Scientist: A tyrosine on one of the target's helices stands out in this site. The target is a Lacibacter protein containing a transcriptional coactivator p15 (PC4) C-terminal domain, and the binder is a nanobody, numbered sequentially along its chain.

Target sequence: MSSNSFHIMVETKTKGKFRMEVEHYYSSAQVERFKIKGKNDRYILMEKRLDLKRQPWKVTKVDINTSNYQEAAMALRDMQDAIDSYLNQKGNKKEP

Starting nanobody: EVQLVESGGGLVQAGGSLRLSCVASGIDYDYFLMAWYRQPPGNERDWVATIYNGNTHYADSVKGRFTVSRDNAKNTLYLQMNSLEPEDTATYYCWDLNYQIWGQGTLVTVSS

Structure prediction before any mutation:
């Protein structure tokens, strides 16, 4: 059971800062996949295509048990930006 | 790659109806969450309606007047707008959750 888990700070203009746990559960030359943990065992799955410069991110699962779809949708881009910022600061190193 | 293109905007009298279309290109698109937003002149972009796995949700200001629907065979999201009011005047945008992309927008003007 190996995982590359880390935390990101998600900063929104309307909701402030909060910390989220991210699991980097798949990595290849073409794609990386992430699980972003939410409340009550809910989670979001995302993948990033490394061979694309346009539209590299795709949300593949949204486990949202809320009527606030619009707030969740706005936060997803902030999460992607935070993951990108984290990975750029870490460079190309892989977590054990 | 996925692109969204809105159409169907125009000038309509108050009380009238209009149907907007958003055509999604991209053959591997999973359509499980899409939304309509609108930006009134000089204002921020506001959420209008969402369709998620066949379930629909609406902003309070449009409930009972607007209906969002999807035709999967045509990769098209619709917004049926009835009983239009001058306050509905805005550029309407289609938005997709999976790729988090916007269309270019289509202008709706409701005259009194």
């Amino acid at each position: 059971m190996s995982s590359n888990s880390f935390h990101i700070m998600v900063e929104t203009k309307t909701k402030g800062k909060f910390r989220m746990e991210v699991e980097h559960y798949y990595s290849s030359a073409q794609v990386e996949r992430f699980k972003i943990k939410g409340k009550n065992d809910r989670y979001i799955l995302m993948e990033k295509r490394l061979d694309l410069k346009r539209q590299p991110w795709k949300v593949t699962k949204v486990d949202i048990n809320t009527s606030n779809y619009q707030e969740a949708a706005m936060a997803l881009r902030d999460m992607q930006d935070a993951i990108d910022s984290y990975l750029n600061q870490k460079g190309n190193k892989k977590e054990p | 790659e996925v692109q969204l293109v809105e159409s169907g905007g125009g000038l309509v009298q108050a009380g009238g109806s209009l149907r907007l279309s958003c055509v999604a290109s991209g053959i591997d698109y999973d359509y499980f969450l899409m939304a309509w937003y609108r930006q009134p002149p000089g204002n921020e972009r506001d959420w209008v309606a969402t369709i998620y796995n066949g379930n629909t949700h609406y902003a309070d200001s449009v409930k009972g007047r607007f209906t969002v629907s999807r035709d999967n065979a045509k990769n098209t999201l619709y917004l049926q707008m009835n009983s239009l009011e001058p306050e509905d005047t805005a550029t309407y945008y289609c938005w997709d959750l999976n790729y988090q992309i916007w269309g270019q927008g289509t202008l709706v003007t409701v005259s009194s």

Colleague: That is the target's Tyr69, which the nanobody's Thr50 and Tyr52 rest against. Nearby, CDR3 reaches the helical Ala73, Leu76, Arg77 and Gln80, and the strand residues Lys58 and Val59. All structures and outcomes here are computed by a model rather than measured, so real binding may differ.

Scientist: What does N98S do in the nanobody's CDR3?

Colleague: It is predicted to be beneficial, and the variant becomes the current lead. Like asparagine, serine pairs backbone to backbone with the target's Val59 and also hydrogen-bonds to that residue's main chain. The nanobody's Leu97 loses its contact with Val62. The contacts don't explain the gain, though a smaller polar side chain may fit more easily beside the strand.

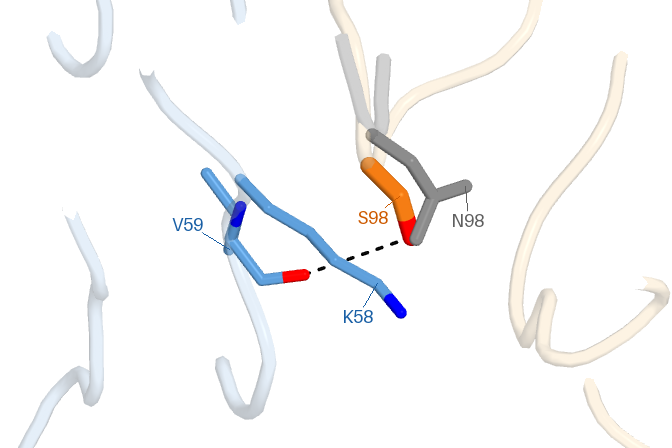
N98S beside the target's Lys58 and Val59, with the old side chain gray, the new one orange and target residues blue. In every panel, a dashed line is a polar contact in that particular model; the text counts only contacts that most of the models share.

Scientist: And L33F, in CDR1?

Colleague: The prediction is neutral, so Leu33 stays. Leucine lies against the target's Tyr69, while phenylalanine reaches Ile64 as well, and the nanobody's Tyr37 picks up Gln70. The ring seems to suit this hydrophobic patch, but the extra contact brings no advantage.

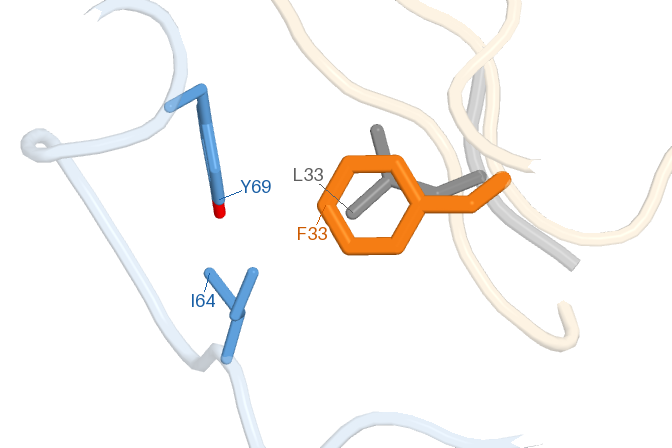
L33F with the target's Ile64 and Tyr69.

Scientist: What about Y99N, in CDR3?

Colleague: That is predicted to be strongly deleterious. Tyr99 rests against the target's Lys58, and with asparagine there is no reliable model of the complex. An aromatic ring can cover a lysine's long hydrocarbon stem, which a short amide probably cannot.

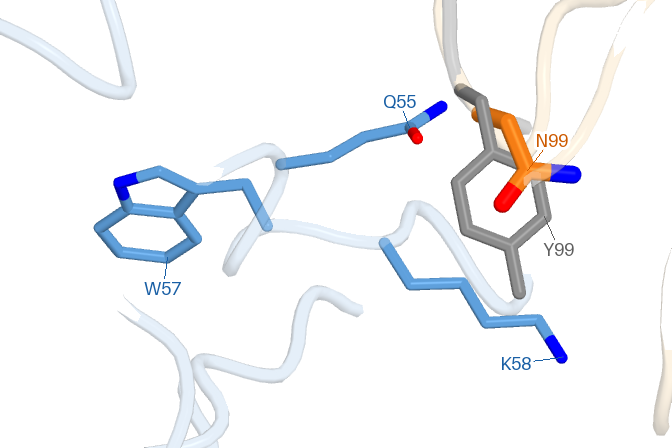
Y99N with the target's Gln55, Trp57 and Lys58.

Scientist: How does Y99D compare?

Colleague: It too is predicted to be strongly deleterious. Aspartate could in principle pair with Lys58, yet the model finds no convincing placement for the nanobody. I infer that the tyrosine's broad surface matters more here than an opposite charge.

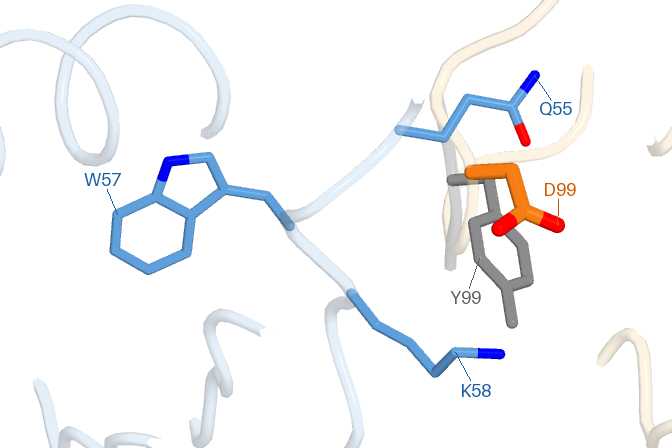
Y99D with the target's Gln55, Trp57 and Lys58.

Scientist: What happens with F32K in CDR1?

Colleague: It is predicted to be neutral and isn't kept. Phe32 lies along the target from Val59 to Val62, whereas lysine only grazes Thr60. Meanwhile the nanobody's Leu97 gains contact with Val59 and Val62, and its Tyr37 with Gln70, which may offset the loss.

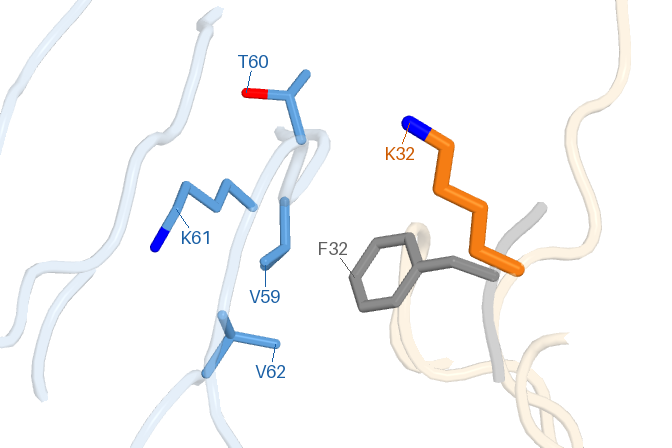
F32K with the target's Val59, Thr60, Lys61 and Val62.

Scientist: And L97F, in CDR3?

Colleague: The model predicts a deleterious effect. In the current lead, Leu97 sits against the target's Ile64 and Leu76. Phenylalanine keeps Leu76 and trades Ile64 for Val62, Tyr69, Ala72 and Ala73. It touches more of the target, but the rigid ring may fit this hydrophobic space less comfortably than leucine.

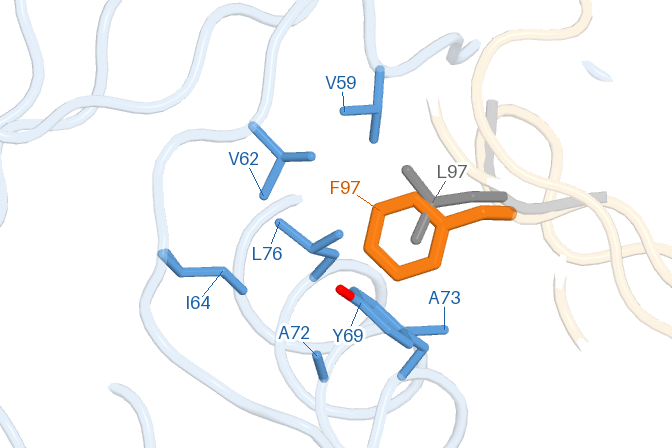
L97F among the target's Val59, Val62, Ile64, Tyr69, Ala72, Ala73 and Leu76.

Scientist: What does S98L do?

Colleague: It is predicted to be severely deleterious. Ser98 is hydrogen-bonded to the main chain of the target's Val59, and the leucine variant yields no trustworthy complex. Unlike serine or asparagine, leucine has no side-chain group that can hydrogen-bond, and its bulk may also disturb the backbone pairing.

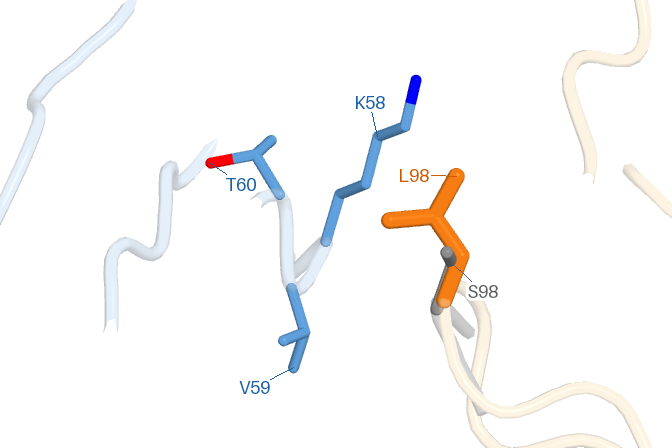
S98L laid onto the earlier design's pose, with the target's Lys58, Val59 and Thr60.

Scientist: In CDR2, what about Y52E?

Colleague: That comes out neutral in the prediction. In the current lead, Tyr52 only brushes the target's Val62, and glutamate does the same. So loose a contact probably leaves little to lose, and the new charge finds no partner.

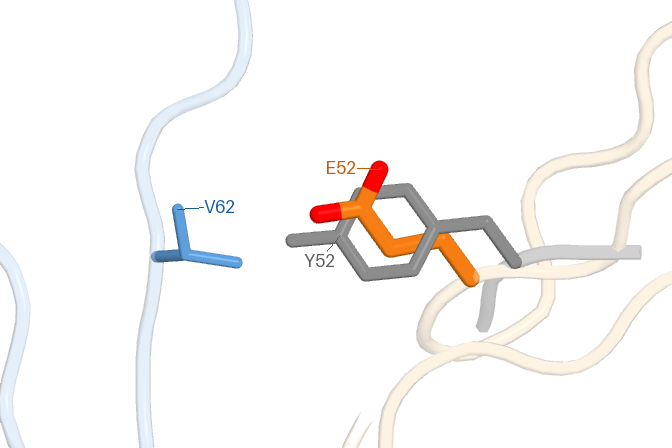
Y52E near the target's Val62.

Scientist: And Y52S?

Colleague: It is also predicted to be neutral. Serine gives up even the faint contact with Val62 and has no lasting hold on the target, which suggests that this lead depends little on the tyrosine ring.

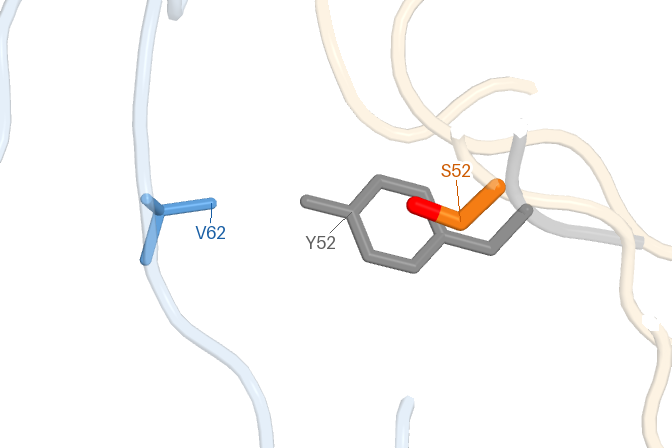
Y52S near the target's Val62.

Scientist: What does Q100S do in CDR3?

Colleague: The change is predicted to be deleterious. Gln100 hydrogen-bonds to the target's Gln80 and to the backbone of Arg77, while serine hardly reaches Gln80. The nanobody's Leu97 gains contact with Val59, apparently without making up the difference. Serine is polar, but probably too short to span the gap to the helix.

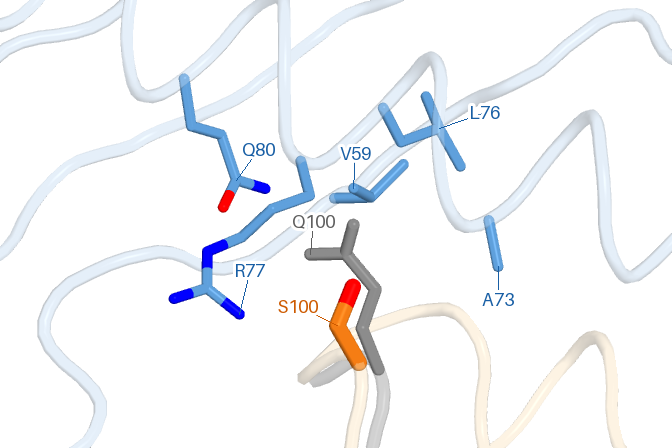
Q100S with the target's Val59, Ala73, Leu76, Arg77 and Gln80.

Scientist: And Q100W?

Colleague: A strongly deleterious effect is predicted. In place of a complex with glutamine bonded to Arg77 and Gln80, the model offers no dependable arrangement. Tryptophan has length, but its wide, stiff ring may be unable to settle against the helix as a flexible chain can.

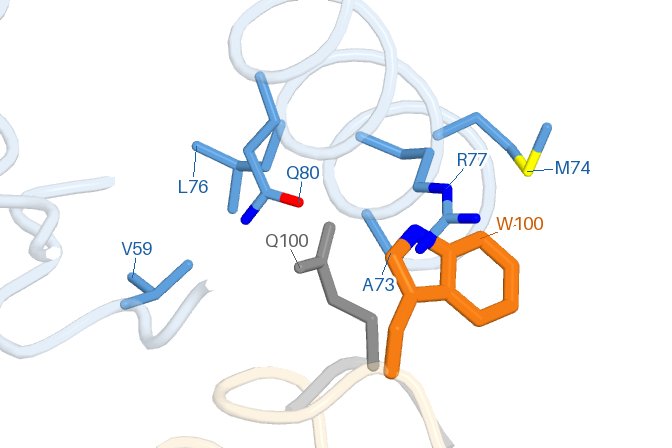
Q100W with the target's Val59, Ala73, Met74, Leu76, Arg77 and Gln80.

Scientist: How does L33I fare in CDR1?

Colleague: It is predicted to be neutral, so the current lead stands. Isoleucine lies against the target's Tyr69 as leucine does, and the nanobody's Leu97 gains contact with Val59. The exact shape of the hydrophobic side chain at 33 seems to matter little.

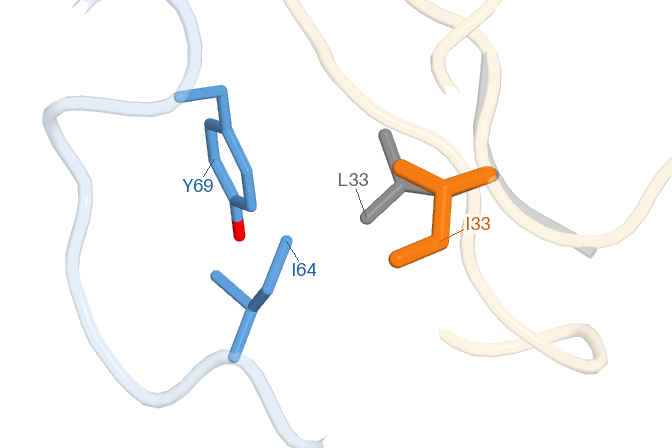
L33I with the target's Ile64 and Tyr69.

Scientist: What about Y52W?

Colleague: Neutral is the prediction here. Tyrosine skims the target's Val62, and tryptophan skims Ile64 too, without sitting firmly on either. With acidic, small and large replacements faring alike, this position looks permissive, and Tyr52 stays.

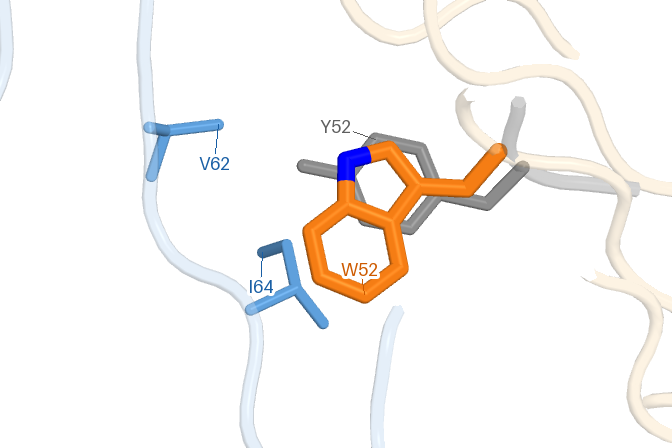
Y52W with the target's Val62 and Ile64.

Scientist: And Q100R?

Colleague: It is predicted to be beneficial, so this variant, which also carries N98S, is now the current lead. Arginine keeps the hydrogen bond to the target's Gln80, and instead of bonding to the backbone of Arg77 it lies against that residue and Ala73. A long, flexible stem with a polar tip plausibly supplies both packing and hydrogen bonding.

Elsewhere, the nanobody's Leu33 gains contact with Ile64, its Tyr37 hydrogen-bonds to Gln70 and its Thr50 to Tyr69, while its Glu1 loses contact with Gln55. Some of the benefit may come from this wider adjustment.

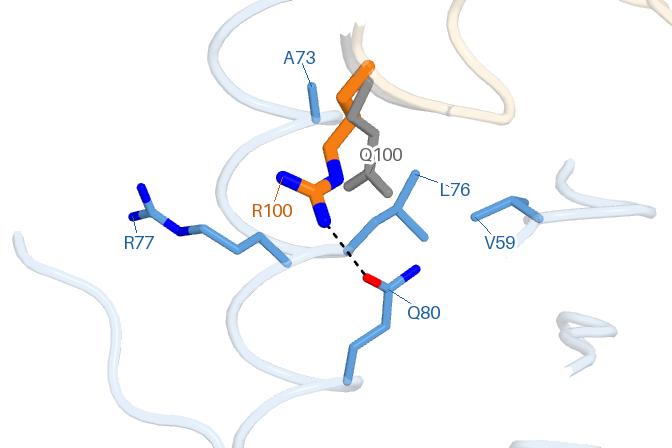
Q100R with the target's Val59, Ala73, Leu76, Arg77 and Gln80.

Scientist: What does Y31L do in CDR1?

Colleague: The model predicts it to be beneficial, and it joins N98S and Q100R in the current lead. Neither tyrosine nor leucine makes persistent contact with the target, so the contacts don't account for this. An effect on the loop's shape is possible, but that is a guess.

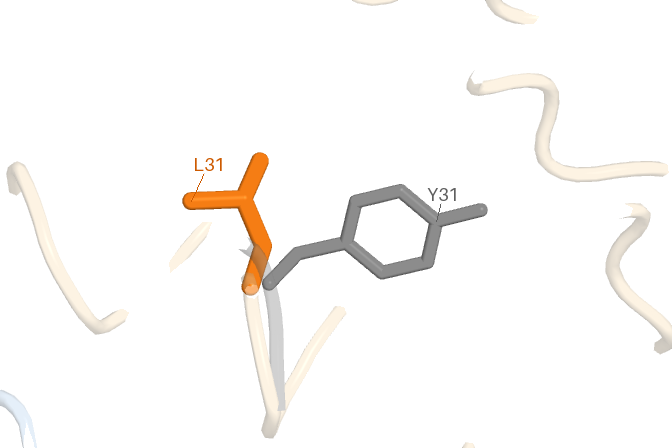
Y31L, with no target residue close enough to be drawn.

Scientist: And L33K?

Colleague: That is predicted to be strongly deleterious. Leu33 now sits against the target's Ile64 and Tyr69, and with lysine the model cannot place the nanobody with any assurance. Since phenylalanine and isoleucine are tolerated in the earlier lead, the likely problem is a charge pressed into a hydrophobic patch.

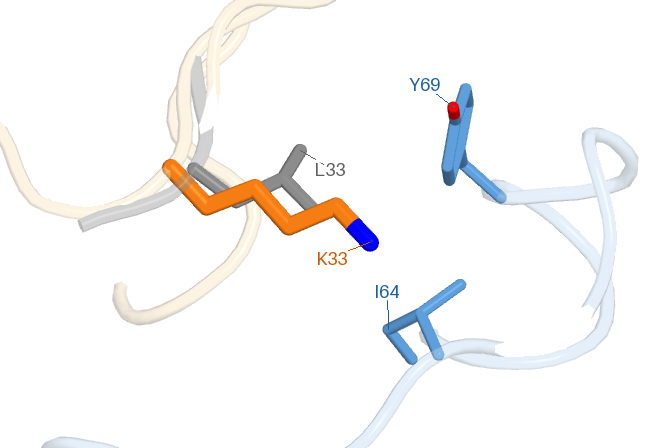
L33K laid onto the earlier design's pose, with the target's Ile64 and Tyr69.

Scientist: Which design is best overall?

Colleague: The one carrying Y31L, N98S and Q100R. It is predicted to be far better than the start, and its interface is modelled with confidence.

Final nanobody: EVQLVESGGGLVQAGGSLRLSCVASGIDYDLFLMAWYRQPPGNERDWVATIYNGNTHYADSVKGRFTVSRDNAKNTLYLQMNSLEPEDTATYYCWDLSYRIWGQGTLVTVSS

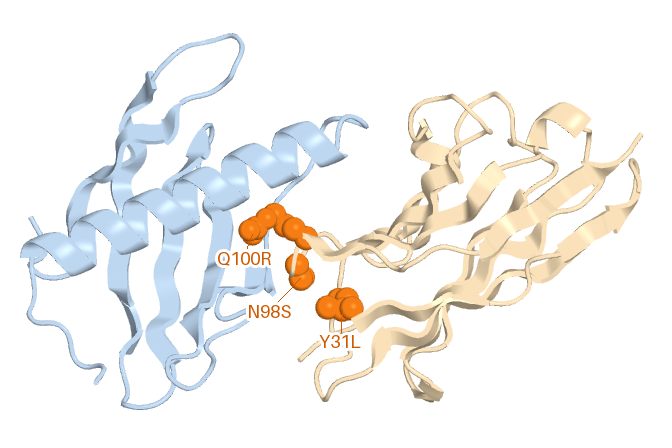
The whole final complex, with the target pale blue, the nanobody pale orange and the side chains that differ from the start as orange spheres.

Scientist: So what does this target want from a binder?

Colleague: The predictions favor a CDR3 that engages both strand and helix. That means leucine at 97 against the target's Ile64, Ala73 and Leu76, a small polar residue at 98 bonded to Val59's backbone, and tyrosine at 99 over Lys58. Position 100 does best with a long, flexible side chain that reaches Gln80, arginine above all. In CDR1, they favor a hydrophobic residue at 33 against Ile64 and Tyr69, and leucine over tyrosine at 31 for unclear reasons.

The nanobody's Tyr37, Trp47, Thr50 and Trp95 add contacts around the target's Tyr69 and Gln70, and its Glu1 and Asp28 form salt bridges with Arg54 and Lys58, though none of these is varied. Positions 32 and 52 tolerate the changes tried. The predictions argue against lysine at 33, phenylalanine at 97, leucine at 98, short polar or acidic residues at 99, and serine or tryptophan at 100.